The target is the non-functional pseudokinase ZRK2-like from Juglans regia.

Target sequence: MAREIANAISYLHTAFSRPIIHNNIEPQNIFIDCHGVPKLTGFSNSLIIPEGETHVKDDSYDRKFSWPRRLLCPHYRKTGCITEKTDVYSFGVTLLRILATNTKVYPVILAGELRGAGVEQQIQAVRDLAIRCMKEEPMERPTMVDVTKELRRIEKSIP

Starting minibinder sequence: MPDEPMTLEEFRRRAEASGSKQEAKRAFFEFIETLFLAGSLDGEEGQAAMTILEAVQARLARQ

Predicted structure:
Amino acid sequence: MAREIANAISYLHTAFSRPIIHNNIEPQNIFIDCHGVPKLTGFSNSLIIPEGETHVKDDSYDRKFSWPRRLLCPHYRKTGCITEKTDVYSFGVTLLRILATNTKVYPVILAGELRGAGVEQQIQAVRDLAIRCMKEEPMERPTMVDVTKELRRIEKSIP
Amino acid sequence: MPDEPMTLEEFRRRAEASGSKQEAKRAFFEFIETLFLAGSLDGEEGQAAMTILEAVQARLARQ
């Protein structure tokens, strides 16, 4: 589940002629369809990085985020700059939120791929990945391609 | 979600009829969301939509 969403985000960042930034990665924008397949939604804040540019500067008062401001990307909060690494940060927050709510009862987004022997080690690996996604400095954060690869590695580590 | 998914041709019509770059961009992301909900991430329709959007925005910039 988490890997499917990470792959969708990496597709937005890399597959088009210009990077697309979702800019609102959060649990409410992950829809589980009638076949149990997770789908990324909620593109109302989404942006396209212009040719020759590395970022978009946010100049809108009308953006609506579900996350409180203290959980938004710190680079965005300081500078108003939106990049691929803005989505990486929000994905990290989303992973930690899911892990915190799924400790005992409903690990819906992660559960199917991470259950079984060694679950505690896999949960720690996902937590560590989320922390890397939330590094203060955007350049220290992995790309969503790297995140997708790491989630696949964690899934395959099931004994 | 829309009751009727936007097709690429419907996106083209909306984008080409748009009076502003922002209006065209909004239509583009409505279309992209339709592709993501359908699981259609193979790229052909998404790439076509990006090409259409870029052409429309270039035209609007000249006006």
């Amino acid at each position: 589940m988490a890997r499917e969403i990470a792959n969708a985000i990496s597709y937005l960042h890399t597959a088009f002629s210009r990077p697309i930034i979702h800019n609102n990665i959060e649990p409410q924008n992950i829809f589980i369809d009638c076949h149990g397949v997770p789908k990324l939604t909620g593109f109302s804040n989404s942006l396209i990085i212009p040719e020759g540019e590395t970022h978009v500067k946010d100049d809108s008062y009308d953006r609506k985020f579900s996350w409180p401001r203290r959980l938004l990307c710190p680079h965005y909060r300081k500078t108003g700059c939106i990049t691929e690494k803005t989505d990486v940060y929000s994905f990290g927050v989303t992973l930690l939120r899911i892990l915190a709510t799924n400790t005992k009862v409903y690990p819906v987004i992660l559960a199917g791929e991470l259950r079984g022997a060694g679950v505690e080690q896999q949960i720690q690996a996902v937590r560590d990945l989320a922390i890397r996604c939330m590094k203060e400095e955007p350049m220290e954060r992995p790309t969503m391609v790297d995140v997708t690869k790491e989630l696949r590695r964690i899934e395959k580590s099931i004994p | 979600m829309p009751d009727e998914p936007m097709t690429l041709e419907e996106f083209r019509r909306r984008a080409e009829a748009s009076g502003s770059k922002q209006e065209a961009k909004r239509a583009f992301f409505e279309f992209i969301e339709t592709l993501f909900l359908a699981g259609s991430l193979d790229g052909e329709e998404g790439q076509a939509a990006m090409t259409i959007l870029e052409a429309v925005q270039a035209r609007l910039a000249r006006q």

Every structure and binding effect here is a computer prediction, not a measurement.

## Design 1: positions 36 and 47

We begin with two swaps in the binder, alanine in place of Phe36 and aspartate in place of Gln47. The predicted grip on the target tightens.

Phe36, on the binder's second helix, lies against the target's Ala8, Tyr11, Leu12, Leu40 and Phe43. Alanine reaches only Phe43, but the binder's Leu41 now picks up Leu12. On the third helix, Asp47 hydrogen-bonds to the target backbone at Ser17, where glutamine used Ala15. Perhaps removing the ring lets the binder settle differently, though we can't separate the two swaps. We carry both forward.

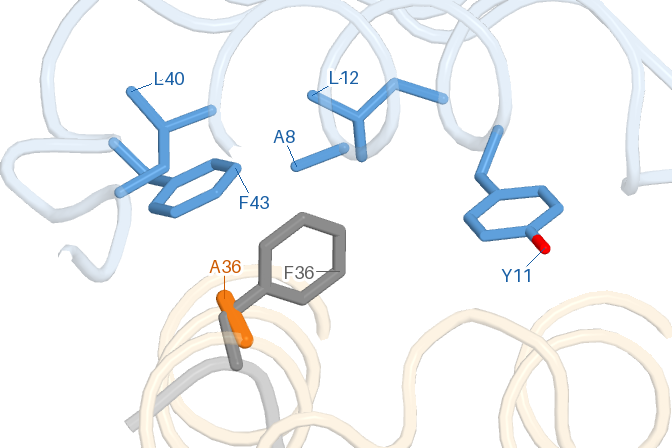
Alanine in place of Phe36 near the target's Tyr11, Leu12 and Phe43, with the old side chain gray, the new one orange and target residues blue. Only one of the repeated predictions is pictured each time, with dashes for its possible hydrogen bonds; some don't hold up in repeat predictions, and the text doesn't count them.

## Design 2: positions 41 and 54

Next come phenylalanine in place of Leu41 and tyrosine in place of Glu54. We mark this pair as sharply reducing predicted affinity.

In the loop between those helices, Phe41 keeps the target's Tyr11 and Leu12 but trades Ala8 for Phe16. On the third helix, Tyr54 still rests against the target's Arg18, but without a negative charge it cannot keep glutamate's salt bridge. That loss, or the bulkier loop, may be the cost. We stay with design 1.

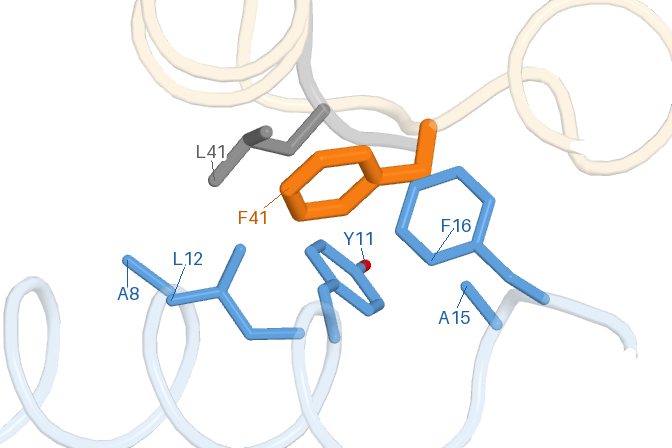
Phenylalanine in place of Leu41, beside the target's Ala8, Tyr11, Leu12 and Phe16.

## Design 3: positions 28 and 41

Now we try isoleucine in place of Phe28 and methionine in place of Leu41. Predicted affinity worsens greatly.

In the best design so far, Phe28 on the second helix covers the target's Ile20 and Ile48, while Leu41 meets Ala8, Tyr11 and Leu12. The variant cannot be placed reliably on the target, so we have no new contacts to inspect. Both replacements are hydrophobic, which suggests that shape matters at one or both sites. We keep neither.

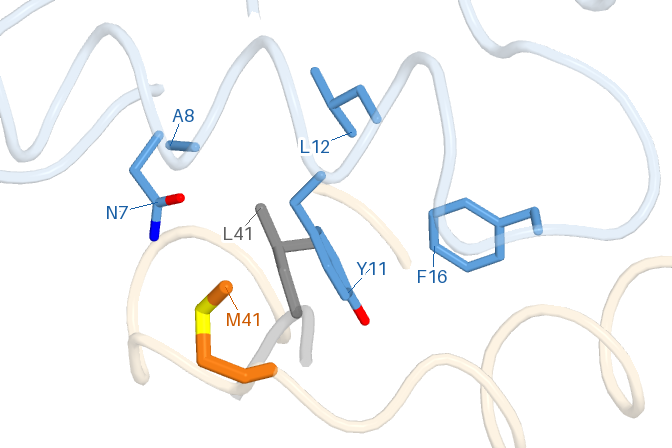
Methionine in place of Leu41, with the target's Ala8, Tyr11 and Leu12.

## Design 4: positions 38 and 41

Here we put leucine in place of Ala38 and histidine in place of Leu41. The computed effect on binding is strongly detrimental.

Ala38, on the second helix, only grazes the target's Lys39, and leucine finds no lasting partner. His41 gives up leucine's packing and merely brushes the target's Tyr11 and Ala15, so a polar ring probably suits this patch poorly. The binder's Glu33 also loses its hydrogen bond to the target's Gly42 backbone. Design 1 stands.

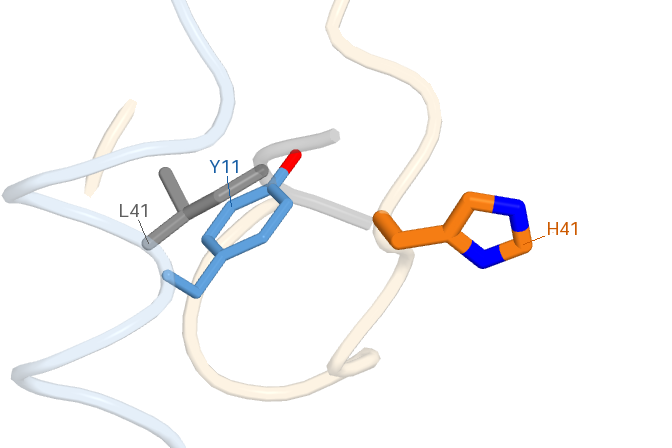
Histidine in place of Leu41 near the target's Tyr11, with the old binder overlaid on the new pose.

## Design 5: positions 42 and 43

Take threonine in place of Asp42 and proline in place of Gly43. The modelled hold on the target grows firmer.

We're at the point where the loop enters the third helix. Asp42 leans on the target's Tyr11, and Gly43 has no stable contact. Both replacements lightly touch Tyr11 and Phe16, and proline also skims Ala15. Nearby, the binder's Leu41 gains a backbone hydrogen bond to Tyr11 and packing against Phe16, and its Asp47 adds a bond to the target's Ser17, although some packing is lost. Rigid proline may steady this junction. Both swaps stay.

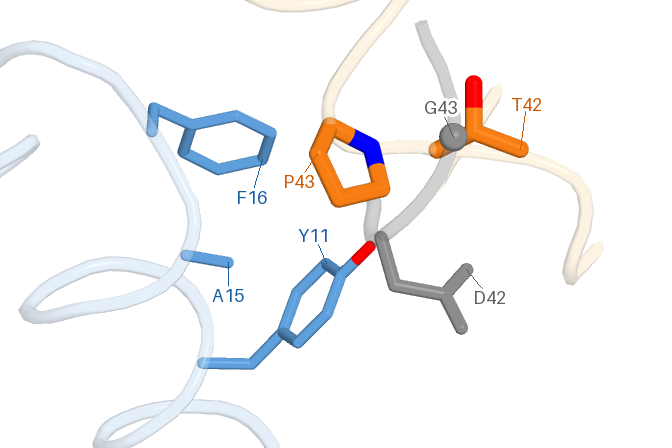
Threonine in place of Asp42 and proline in place of Gly43 near the target's Tyr11, Ala15 and Phe16, with the old binder overlaid on the new pose.

## Design 6: positions 41 and 43

We follow with isoleucine in place of Leu41 and leucine in place of Pro43. The prediction classes this pair as strongly affinity-reducing.

Ile41 still meets the target's Tyr11 and Phe16 but loses the backbone hydrogen bond to Tyr11, which the binder's Thr42 now bonds instead. Leu43 lacks proline's light contacts, and Asp47 loses a bond to the target's Ser17. Isoleucine's branching near the backbone, or the missing proline, may reshape the loop. We remain with design 5.

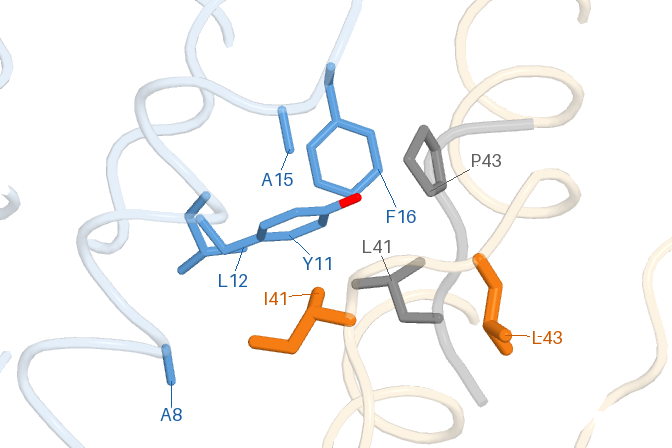
Isoleucine in place of Leu41 and leucine in place of Pro43, by the target's Tyr11, Ala15 and Phe16.

## Design 7: positions 28 and 41

This time it's isoleucine in place of Phe28 and tyrosine in place of Leu41. Expected affinity falls steeply.

These swaps replace the ring covering the target's Ile20 and Ile48 and the leucine against Tyr11 and Phe16. No trustworthy pose emerges, so new contacts can't explain the result. Ile28 is shared with design 3 and is a suspect, but position 41 changes both times. We discard the pair.

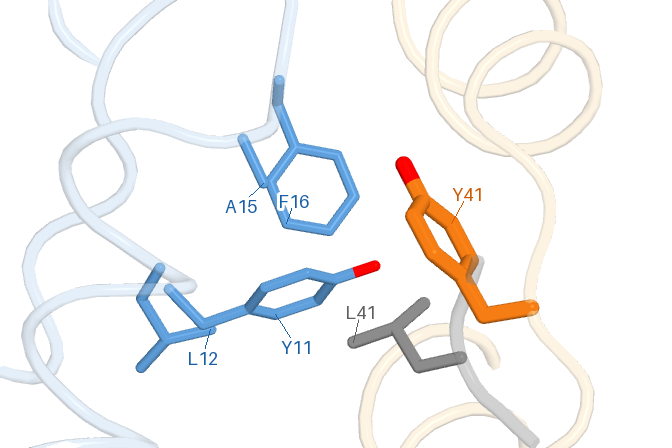
Tyrosine in place of Leu41, with the target's Tyr11, Leu12, Ala15 and Phe16.

## Design 8: positions 25 and 47

Consider histidine in place of Lys25 and tyrosine in place of Asp47. The predicted effect on binding is very unfavorable.

Lys25, on the second helix, hardly reaches the target's Ser46 and Leu47, whereas histidine bonds to the Ser46 backbone and rests on Leu47. Tyr47, however, loses aspartate's hydrogen bonds to the target's Ser17 and its contact with Phe16. Losing that short polar link plausibly outweighs histidine's gains. Design 5 is still the best design so far.

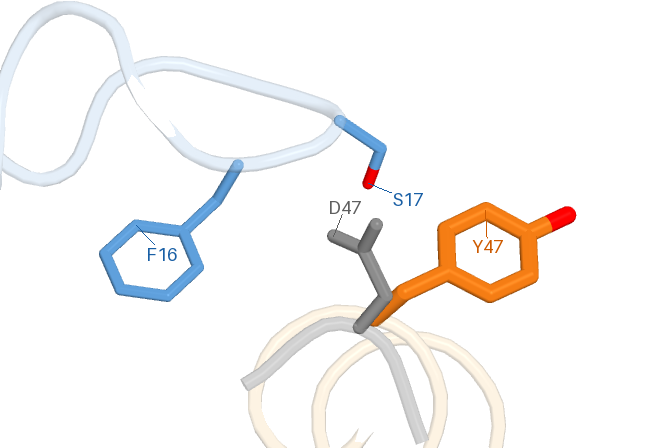
Tyrosine in place of Asp47, beside the target's Phe16 and Ser17.

## Design 9: positions 3 and 54

Now we have glycine in place of Asp3 and aspartate in place of Glu54. The computed grip tightens.

Position 3, in the binder's opening loop, makes no lasting target contact either way. Asp54 keeps the salt bridge with the target's Arg18 while shedding glutamate's packing against it. A shorter acid may hold the charge with less flexibility to lose, though an indirect effect of glycine is also possible. We adopt both swaps.

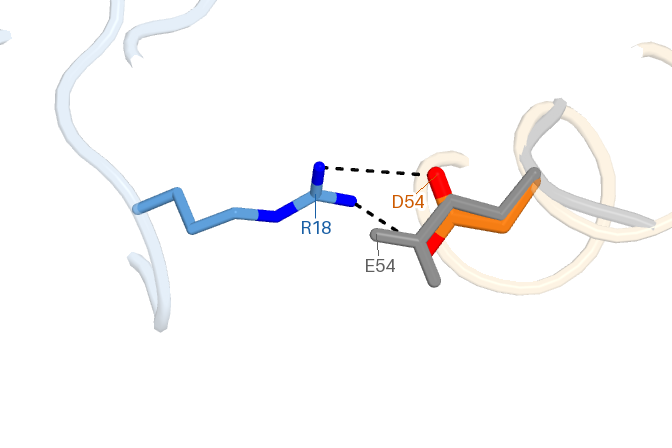
Aspartate in place of Glu54, next to the target's Arg18.

## Design 10: positions 28 and 29

Let's put arginine in place of Phe28 and leucine in place of Phe29. We note a large drop in predicted affinity.

Phe29 nestles among the target's Ile20, Phe43, Ser46, Leu47 and Ile48, while leucine reaches just Phe43 and Ser44. Arg28 keeps Ile48 and bonds to the Ser46 backbone, but leaves Ile20. The binder shifts, and its Glu33 lets go of the target's Thr41 and Gly42. This largely hydrophobic patch seems to prefer the paired rings. We keep design 9.

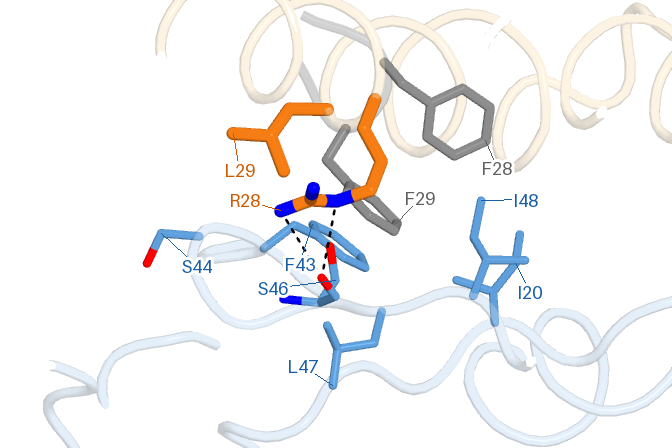
Arginine in place of Phe28 and leucine in place of Phe29, among the target's Ile20, Phe43, Ser46 and Ile48.

## Design 11: positions 37 and 43

Our next pair is isoleucine in place of Leu37 and phenylalanine in place of Pro43. Modelled affinity becomes much worse.

On the second helix, Ile37 retains the backbone hydrogen bond to the target's Lys39, but its packing moves from Lys39 to Thr41. The new phenylalanine touches the target's Ala15, as proline does, and adds Phe16, while the binder's Asp47 loses packing against Phe16 and Ser17. The ring may crowd that neighbor, but the contacts don't clearly explain so large a loss. Neither swap is kept.

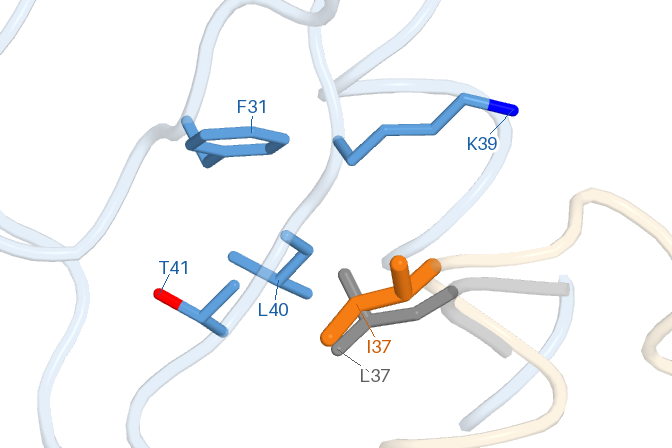
Isoleucine in place of Leu37, near the target's Phe31, Lys39, Leu40 and Thr41.

## Design 12: positions 1 and 34

We turn to serine in place of Met1 and serine in place of Thr34. The predicted effect on binding is favorable.

Position 1 is at the binder's tip and position 34 is on its second helix, and neither holds a target contact before or after. The binder's Leu37 gains packing against the target's Thr41, while Glu33 loses a hydrogen bond to that same residue. The contacts don't explain the gain. Both serines go forward.

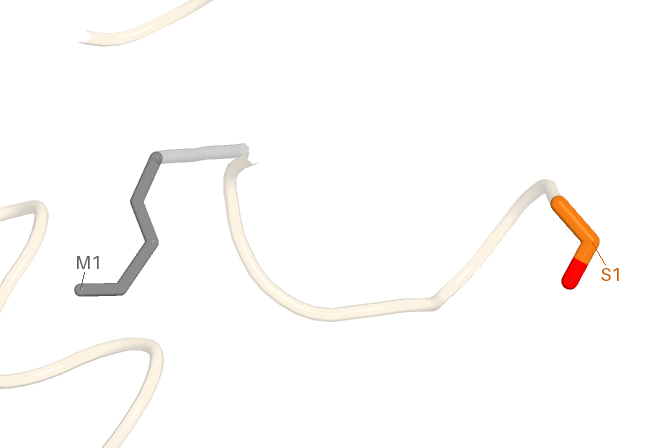
Serine in place of Met1, with the old binder overlaid on the new pose and no target residue near enough to draw.

## Design 13: positions 47 and 51

What about asparagine in place of Asp47 and arginine in place of Thr51? The predicted grip neither tightens nor loosens appreciably.

Asn47 preserves the hydrogen bonds to the target's Ser17, with its packing moving to Phe16. Position 51, on the third helix, has no steady partner in either form. This suggests that size and hydrogen bonding matter more than charge at position 47. With no clear gain, we stay with design 12.

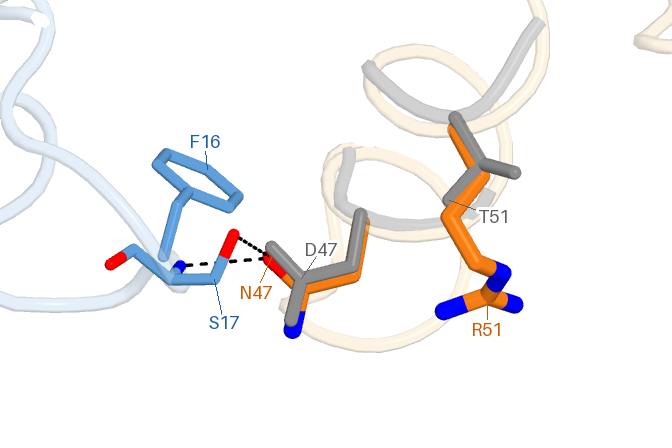
Asparagine in place of Asp47 and arginine in place of Thr51, with the target's Phe16 and Ser17.

## Design 14: positions 29 and 37

Here come valine in place of Phe29 and tyrosine in place of Leu37. We label this pair as severely lowering computed affinity.

Of the target residues surrounding Phe29, valine retains only Phe43, and the binder's neighboring Phe28 loses Ile20. Tyr37 keeps the backbone bond to the target's Lys39 but trades packing against Lys39 and Thr41 for the target's Phe31. Valine probably leaves the hydrophobic patch underfilled, though tyrosine may share the blame. We drop both.

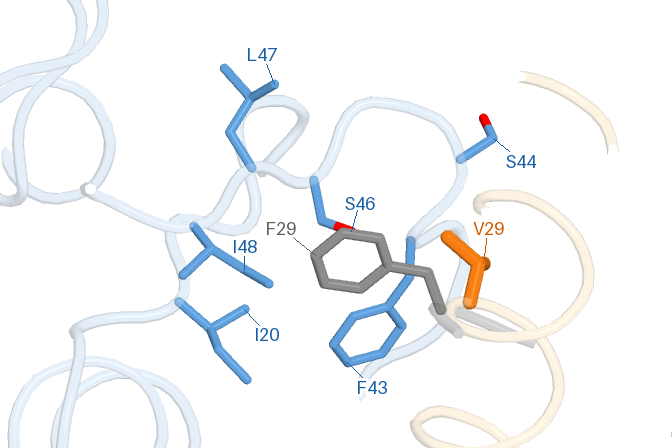
Valine in place of Phe29, among the target's Ile20, Phe43, Leu47 and Ile48.

## Design 15: positions 43 and 47

We try serine in place of Pro43 and glutamine in place of Asp47. Predicted affinity worsens.

Gln47 keeps the hydrogen bonds to the target's Ser17, though not the packing. Ser43 loses proline's contact with the target's Ala15, and the binder's Leu41 loses its bond to Tyr11 and its contact with Phe16. Those Leu41 interactions arrive with design 5, which fits the idea that proline organizes the loop. Design 12 stands.

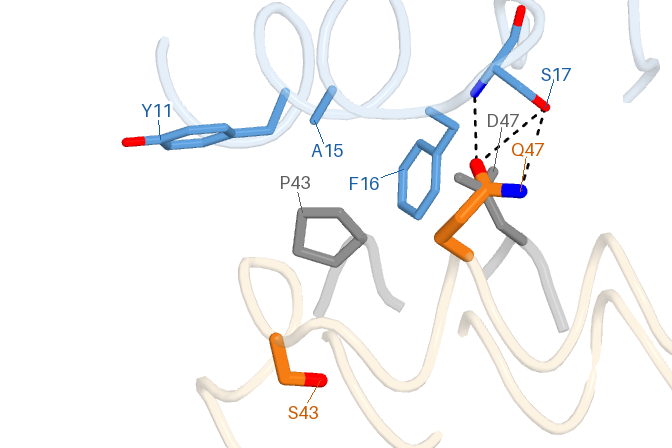
Serine in place of Pro43 and glutamine in place of Asp47, near the target's Tyr11, Ala15, Phe16 and Ser17.

## Design 16: positions 25 and 47

Now take tyrosine in place of Lys25 and leucine in place of Asp47. The modelled effect on binding is highly detrimental.

Where lysine makes only glancing contact, Tyr25 lies against the target's Leu47 and Ile48 and bonds to the Ile48 backbone. The binder's new leucine touches the target's Phe16 and Ser17, but its side chain cannot hydrogen-bond. As in design 8, extra contact at position 25 apparently can't replace the Ser17 bonds. We keep neither swap.

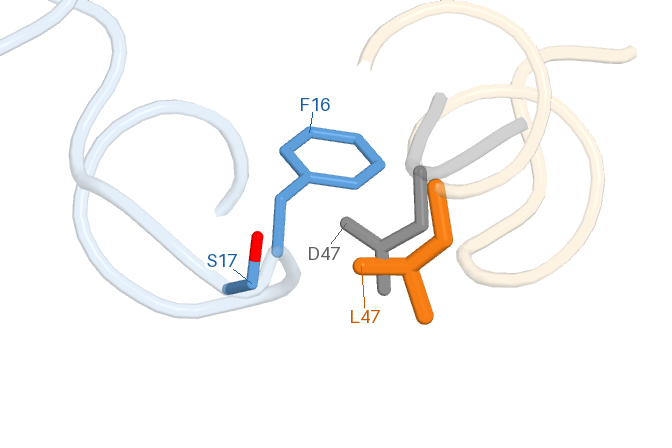
Leucine in place of Asp47, beside the target's Phe16 and Ser17.

## Design 17: positions 28 and 47

We pair isoleucine in place of Phe28 with glutamine in place of Asp47. The expected grip loosens drastically.

Ile28 loses the target's Ile20 and only skims Ile48. Gln47 just brushes the target's Phe16, without the Ser17 bonds it manages in design 15, and the binder's Pro43 leaves Ala15. Weakening contacts on both helices at once is a likely cause. We set these swaps aside.

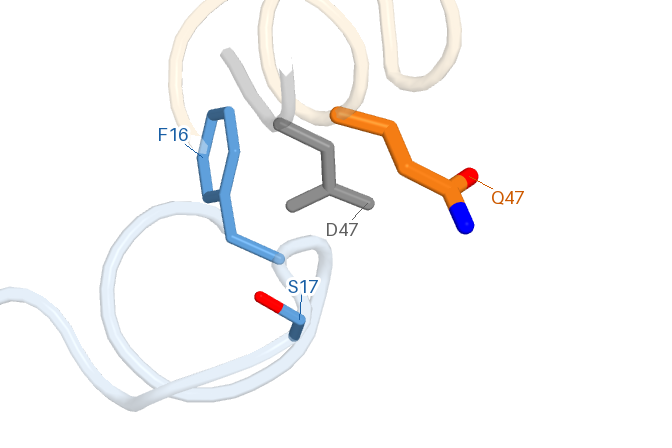
Glutamine in place of Asp47, beside the target's Phe16 and Ser17.

## What this target wants

The best overall is design 12, predicted to bind far better than the start, with a confidently modelled interface. It carries Ser1, Gly3, Ser34, Ala36, Thr42, Pro43, Asp47 and Asp54.

Its sequence: SPGEPMTLEEFRRRAEASGSKQEAKRAFFEFIESLALAGSLTPEEGDAAMTILDAVQARLARQ

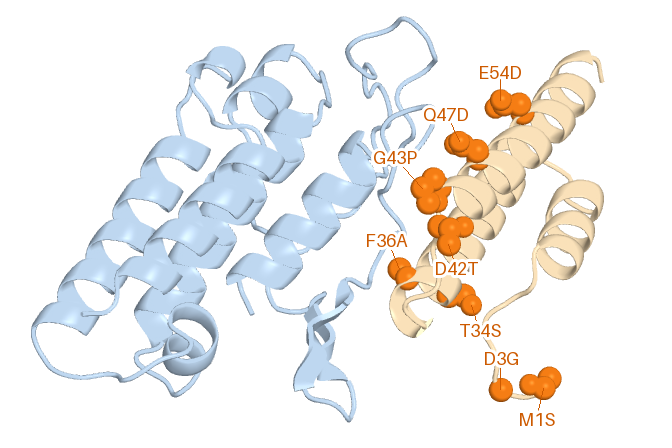
The whole final complex, with the target pale blue, the binder pale orange and side chains that differ from the start as orange spheres.

Because the swaps come in pairs, our lessons about single positions are inferences. On the binder's second helix, the predictions favor aromatic rings at 28 and 29, covering the target's Ile20, Phe43 and Ile48. Beside them, Glu33 bonds to the target's Gly42 backbone, Leu37 holds Lys39 and Thr41, and a small residue suffices at 36. Around the loop, they favor leucine at 41 against the target's Tyr11 and Phe16, followed by threonine and proline.

On the third helix, they favor a short hydrogen-bonding residue at 47, aspartate or asparagine, for the target's Ser17, and a short acid at 54 for Arg18. The binder's Met50, never swapped, supplies hydrophobic packing between them.

The predictions argue against shrinking or charging the paired rings, replacing Leu41 or Pro43, putting a bulky hydrophobic residue at 47, or removing the charge at 54, even when the new side chains bring contacts of their own.